Scientist: The target is a KfrB domain-containing protein from Azohydromonas, possibly just one domain of it: MKVEQPPKRRLVVLNGHRVLQVLAGDDWGIEKVDKARGVRPGLYQLFEAAEADQSKPTAGIVVHVDDLQVYLQTDAGLVKHDLGAFDRPPPLGGRLTVSYNRQGRASFDMQPVKSSAR

The starting design is a 93-residue minibinder: NGEEEEEEEEEELIKSIVIIVKLLDLMQNGDTDGVRRLIRSLSKKSRKQIFRIAQDFYEELGEYPNFNEELRELAKRVLKIFKKEIRKERRRQ

The predicted pose of the binder on its target:
């Protein structure tokens, strides 16, 4: 019996575009290229994203959404949330805060919490 | 017309972005010969366009250094090689 790990994926954002890469052997192949939709330039190592801490709200920007996960860039790093926990997918590029109820269901508010704090 | 030109410009931009990402990947792996070969394989026009886009990318990363220090350094190294290849081509003309 063989346990397969999902392929490692990362995102490179430049010049208004997202380049989704998938590791094949030792080389990063390009899976797709699409519009950045508000995601800032940089490298987002999706395969290194931490599991979300459901005990507290998490604020950040949605950098990627796939069939299984929502990836949020926070001040502390990249965090992944199970897509299935949401009633509707968080929008790509959205600045939001994710909260969980006691049953493990996720919700989000579309507002910048940090701008109101200062 | 303007709409068809915008689609063609977008397709050309995407091709340039793909090449830049490949150059960054080669540099990340330490394959400087691969970087040189890919740059040399480009037409003169493509080389100039891609160099300009790569410079813009490098400057954009400077606005967000906390997340992109390693990527910015890779871009800088690719740009240095690009400049050398452009100078070599000018001398052969």
């Amino acid at each position: 019996m063989k346990v397969e790990q999902p392929p490692k994926r990362r995102l490179v954002v430049l010049n208004g575009h997202r380049v989704l890469q998938v590791l094949a052997g030792d080389d990063w192949g390009i899976e797709k290229v699409d519009k950045a939709r508000g995601v800032r330039p940089g490298l987002y190592q999706l395969f290194e994203a931490a599991e979300a801490d459901q005990s507290k709200p998490t604020a950040g920007i949605v950098v990627h959404v796939d069939d299984l996960q929502v990836y949020l860039q926070t001040d502390a790093g990249l965090v992944k949330h199970d897509l299935g926990a949401f009633d509707r997918p968080p929008p790509l590029g959205g600045r939001l805060t994710v909260s969980y109820n006691r049953q493990g269901r996720a919700s989000f508010d579309m507002q910048p919490v940090k701008s109101s704090a200062r | 017309n303007g709409e068809e030109e915008e689609e063609e410009e977008e397709e050309e931009l995407i091709k340039s972005i793909v090449i830049i990402v490949k150059l960054l990947d080669l540099m990340q792996n330490g394959d400087t010969d691969g970087v040189r070969r890919l740059i040399r394989s480009l037409s003169k026009k493509s080389r100039k366009q891609i160099f300009r886009i790569a410079q813009d990318f490098y400057e954009e990363l400077g606005e967000y250094p906390n997340f992109n220090e390693e990527l910015r350094e890779l871009a800088k190294r690719v740009l240095k090689i690009f400049k050398k290849e452009i100078r070599k081509e000018r001398r052969r003309q």

Where do they meet?

Colleague: The site is mostly strands, including target R10, L14, H17, V19, Q21, I30, V33 and G42 to Y44, with N15, R40 and P41 in loops. The binder covers it with helices 1, 3 and 4. All structures and binding outcomes here come from computation, not measurement. Each variant is compared with the reference, the best design so far.

Scientist: In binder helix 3, L61 rests against target P41. What does L61F do?

Colleague: It comes out far behind in the prediction. F61 makes no lasting target contact, and binder F67 loses target Q73. The rigid ring probably fits poorly where leucine sat, disturbing nearby packing.

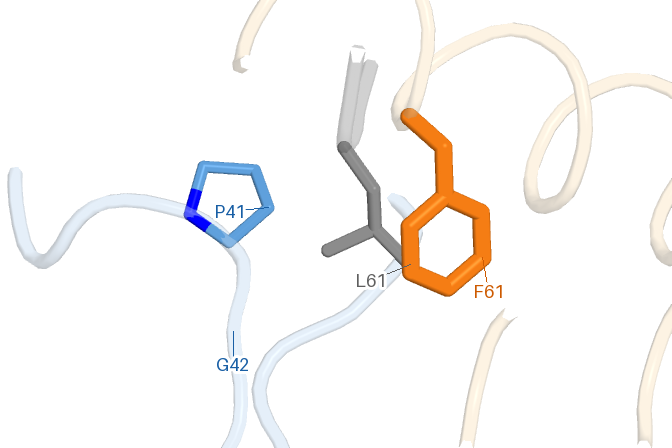
L61F with target P41 and G42; in close-ups the old side chain is gray, the new one orange and target residues blue. The close-ups each come from a single predicted structure, whose polar contacts are dashed; some don't hold up in repeat predictions, and the text doesn't count them.

Scientist: N68 in helix 4 hydrogen-bonds to the backbone of target P41 and L43. How about N68S?

Colleague: Predicted binding is reduced. S68 has no persistent contact with the target. Serine is also polar, but probably too short to reach that backbone.

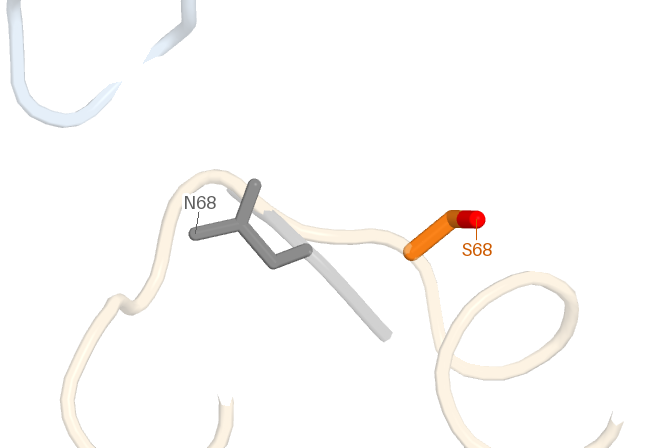
N68S with the old binder overlaid on the new pose, and no target residue near enough to draw.

Scientist: L13 in helix 1 lies against target H17. What happens with L13S?

Colleague: The prediction is essentially unchanged. Serine only grazes target N15 and H17, so the leucine contact seems dispensable.

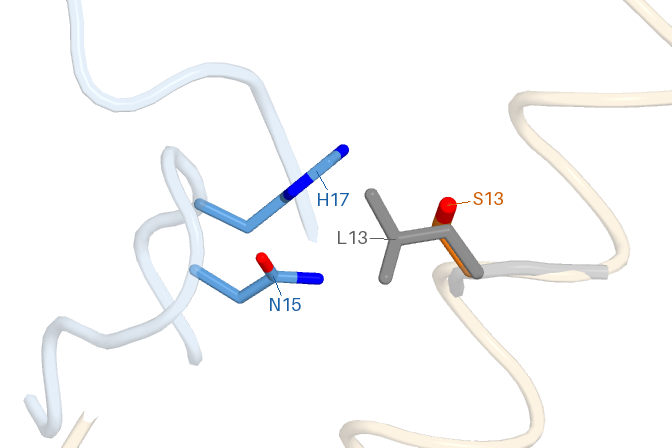
L13S with target N15 and H17.

Scientist: Y64, in a binder loop, leans on target R40. And Y64D?

Colleague: It comes out level in the prediction. D64 forms a salt bridge with R40, which binder F67 now touches too. The charge pair may simply replace what the ring contributed. We keep the starting design.

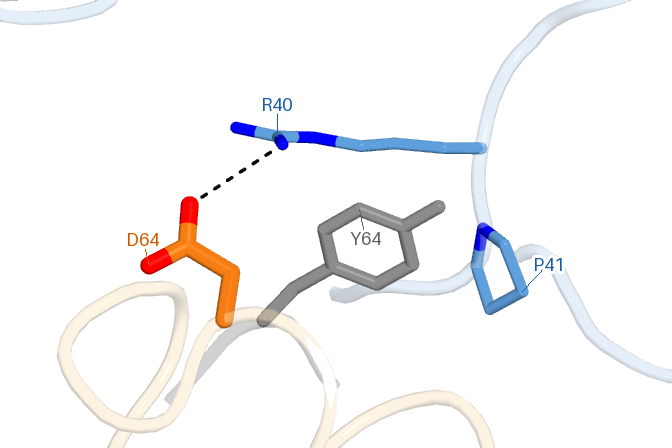
Y64D with target R40 and P41.

Scientist: E60D+F82L changes a helix 3 residue touching target P41 and a helix 4 residue with no regular target contact. How does it fare?

Colleague: Predicted binding is improved, and this becomes the reference. D60 still touches P41, L82 stays off the interface, and binder N68 loses its bond to the P41 backbone. The contacts don't explain the gain, and neither substitution can be credited alone.

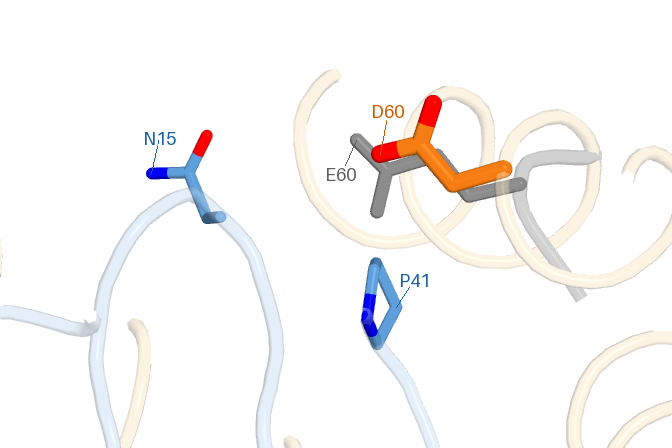
E60D with target N15 and P41.

Scientist: In this reference, Y64 touches and hydrogen-bonds to target R40, while F67 in helix 4 meets target Y44. What about Y64Q+F67L?

Colleague: Predicted binding stays about the same. Q64 only brushes R40, and L67 has no stable target contact. Neither aromatic ring appears essential.

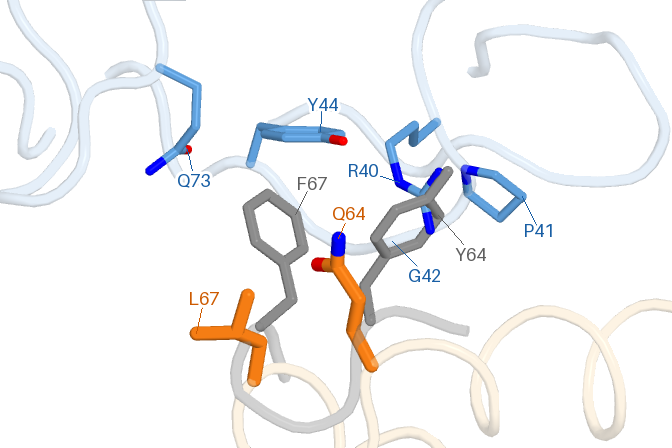
Y64Q+F67L with target R40, P41, G42, Y44 and Q73.

Scientist: E10 in helix 1 hydrogen-bonds to target H17. What does E10Y give?

Colleague: That variant falls behind in the prediction. Y10 keeps a hydrogen bond to H17 and adds packing against it, so the contacts offer no clear reason for the loss.

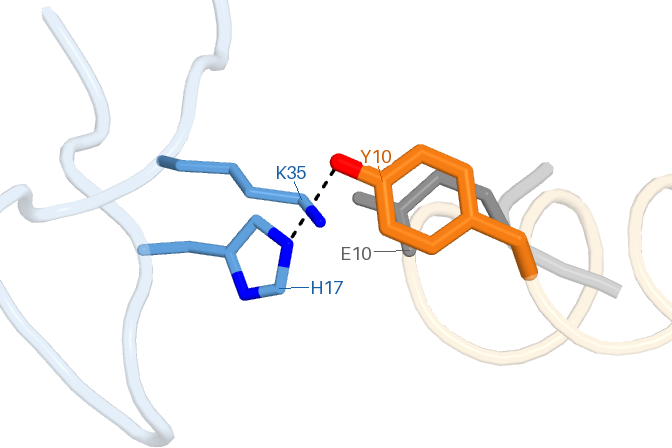
E10Y with target H17 and K35.

Scientist: And E10Y+F67V, changing the binder residues that meet target H17 and Y44?

Colleague: It roughly ties with the reference in the prediction. Y10 bonds to H17 and lies against both H17 and target K35, while V67 loses touch with the target. The cost of tyrosine seems to depend on context, though the K35 contact isn't shown to be the cause.

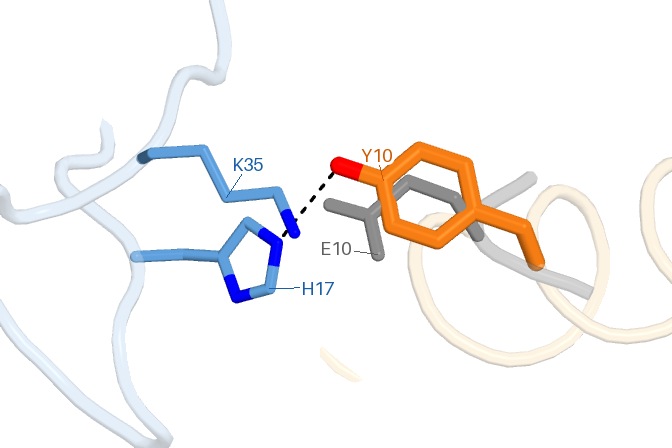
E10Y with target H17 and K35.

Scientist: Midway along helix 1, I17 contacts target L14, N15 and H17, and I20 also contacts L14. What comes of I17N+I20F?

Colleague: Predicted binding is sharply reduced. N17 still touches L14 and hydrogen-bonds to its backbone and to N15, but F20 hardly reaches L14. Further along, binder V21 loses target V19, and binder D25 and Q28 lose hydrogen bonds to target Q21 and R10. A polar amide and a bulky ring together probably unsettle this hydrophobic patch, and the new bonds don't compensate.

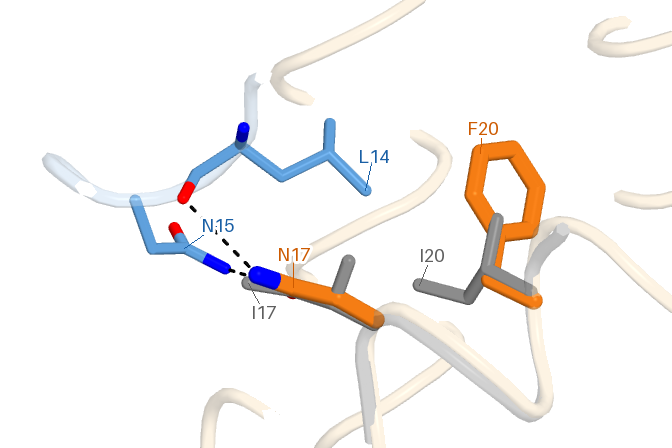
I17N+I20F with target L14 and N15, the old binder overlaid on the new pose.

Scientist: L13 touches target H17, and D25 has a salt bridge to target R10 and a hydrogen bond to Q21. What about L13P+D25P?

Colleague: The pair comes out behind in the prediction. P13 only skims target N15, and P25 only skims R10. Binder E10 and Q28 lose their hydrogen bonds, and binder I14 loses target V33. Proline lacks the backbone NH a helix uses, so distortion of helix 1 may matter as well as the lost charge pair.

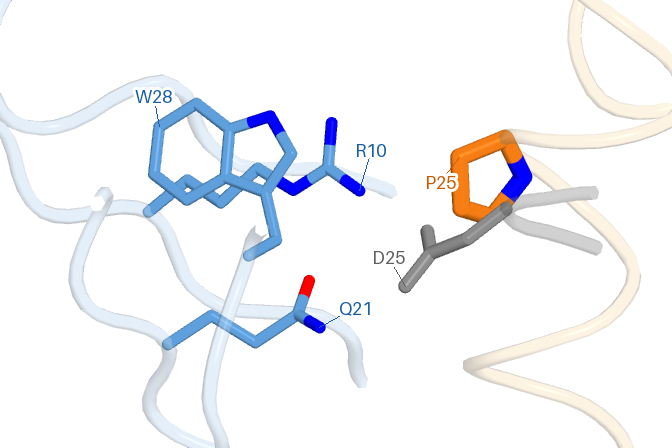
D25P with target R10, Q21 and W28.

Scientist: F67 sits against target Y44. How does F67R do?

Colleague: It comes out ahead in the prediction and becomes the reference, carrying E60D+F82L with it. R67 keeps the Y44 contact, reaches target Q73 and hydrogen-bonds to the backbone of target L43. Arginine's length and polar tip probably let it both pack and bond, which phenylalanine, leucine and valine cannot do.

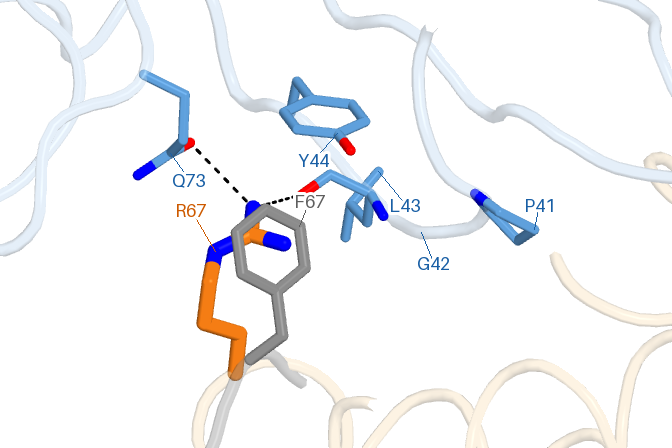
F67R with target P41, G42, L43, Y44 and Q73.

Scientist: Binder E10 and L13 both contact target H17. What does E10Y+L13M do?

Colleague: There is no real change in predicted binding. Y10 keeps the hydrogen bond and M13 the packing, while binder I14 shifts from target V33 to H17. The area around H17 seems to accommodate different side chains.

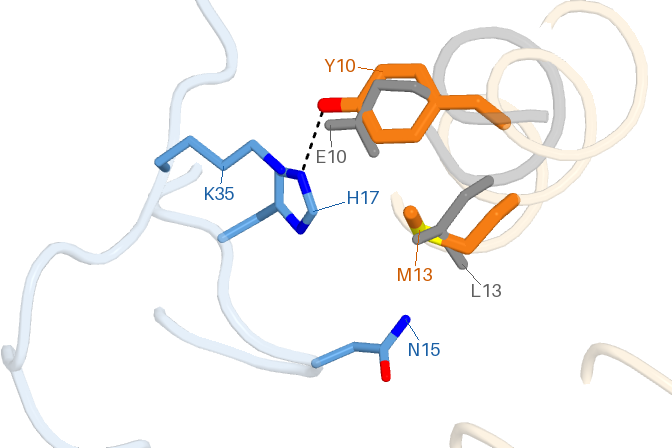
E10Y+L13M with target N15, H17 and K35.

Scientist: V21 in helix 1 nestles against target V19 and I30. And V21A?

Colleague: Predicted binding drops. A21 loses both contacts and only brushes target Q21, although binder D25 picks up target W28. Alanine is probably too small to fill this hydrophobic spot.

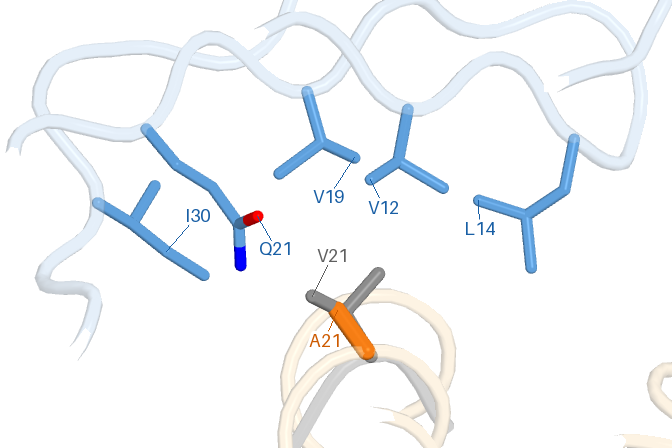
V21A with target V12, L14, V19, Q21 and I30.

Scientist: E10Y+I53E changes the hydrogen-bond partner of target H17 and a helix 3 residue resting on target N15. What is the result?

Colleague: It trails the reference by a wide margin in the prediction. Y10 still bonds to H17, but E53 scarcely meets N15. Binder I14 loses target V33, and binder F57 loses target P41. A charge in place of nonpolar packing at 53 is a plausible cause, but E10Y can carry a cost of its own.

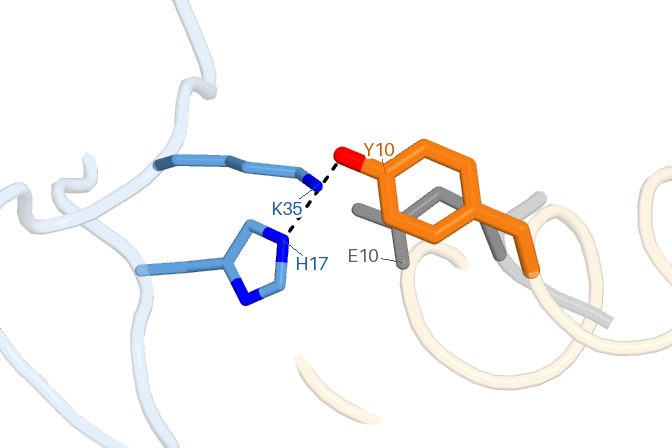
E10Y with target H17 and K35.

Scientist: What about E10L+I53L, at those same positions facing H17 and N15?

Colleague: Predicted binding holds about steady. L10 lies against H17 without a hydrogen bond, and L53 touches target L14 and N15. Binder E63 gains a salt bridge to target R40, while binder I17 loses N15 and H17, and V21 loses target V19. Gains and losses may cancel, and the result fits a preference for a nonpolar side chain at 53.

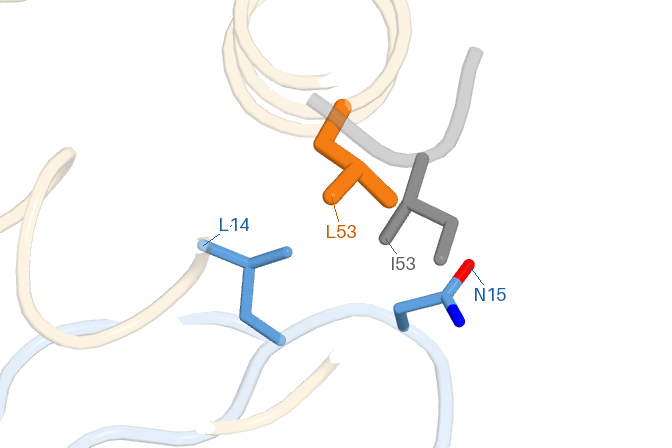
I53L with target L14 and N15.

Scientist: G62 in helix 3 has no regular target contact. Does G62A matter?

Colleague: The prediction hardly moves, so the reference stays. A62 also remains off the interface, though binder E63 forms a salt bridge with target R40. Alanine generally suits helices better than glycine, but no benefit shows here.

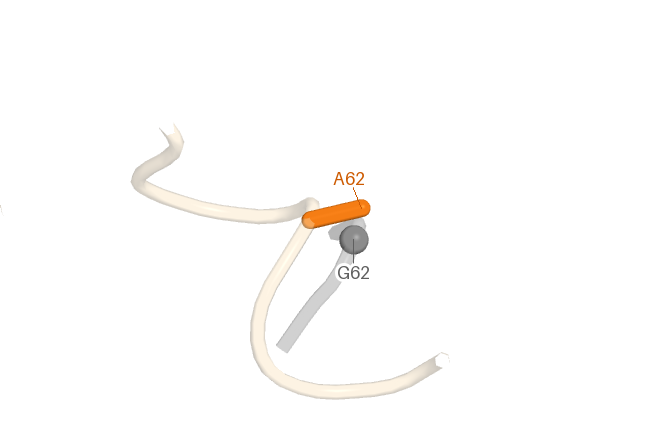
G62A, with no target residue near enough to draw.

Scientist: Which design is best overall?

Colleague: The one with E60D+F82L+F67R, which comes out far ahead of the start in the prediction. Its sequence is: NGEEEEEEEEEELIKSIVIIVKLLDLMQNGDTDGVRRLIRSLSKKSRKQIFRIAQDFYEDLGEYPNRNEELRELAKRVLKILKKEIRKERRRQ

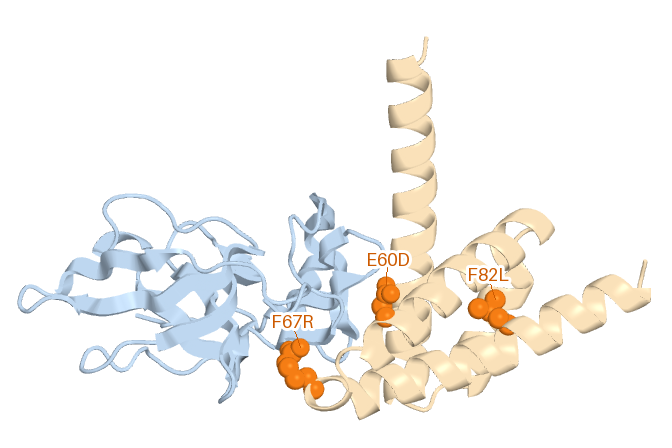
The whole final complex, with the target pale blue, the binder pale orange and the side chains that differ from the start as orange spheres.

Scientist: So what does this target want from a binder?

Colleague: The predictions favor an intact helix 1 with aliphatic side chains: binder I17 and I20 at target L14, and V21 at target V19 and I30, flanked by I14 and V18. Binder D25 and Q28 add polar contacts to target R10, although their individual worth isn't isolated.

Around target P41 to Y44, they favor leucine at binder 61 and arginine at 67, which combines packing with a backbone hydrogen bond. Binder F57, D60 and L71 also cover this stretch, and a nonpolar residue at 53 seems to suit target N15. Asparagine at 68 is favored over serine, though its contacts don't persist in the final design. Positions 13, 62 and 64 tolerate some change.

The predictions argue against a bulky ring at 61, shrinking 21, prolines in helix 1, I17N+I20F together and, less certainly, a negative charge at 53. Tyrosine at 10 brings no predicted gain in any variant, and extra hydrogen bonds or salt bridges alone don't guarantee one.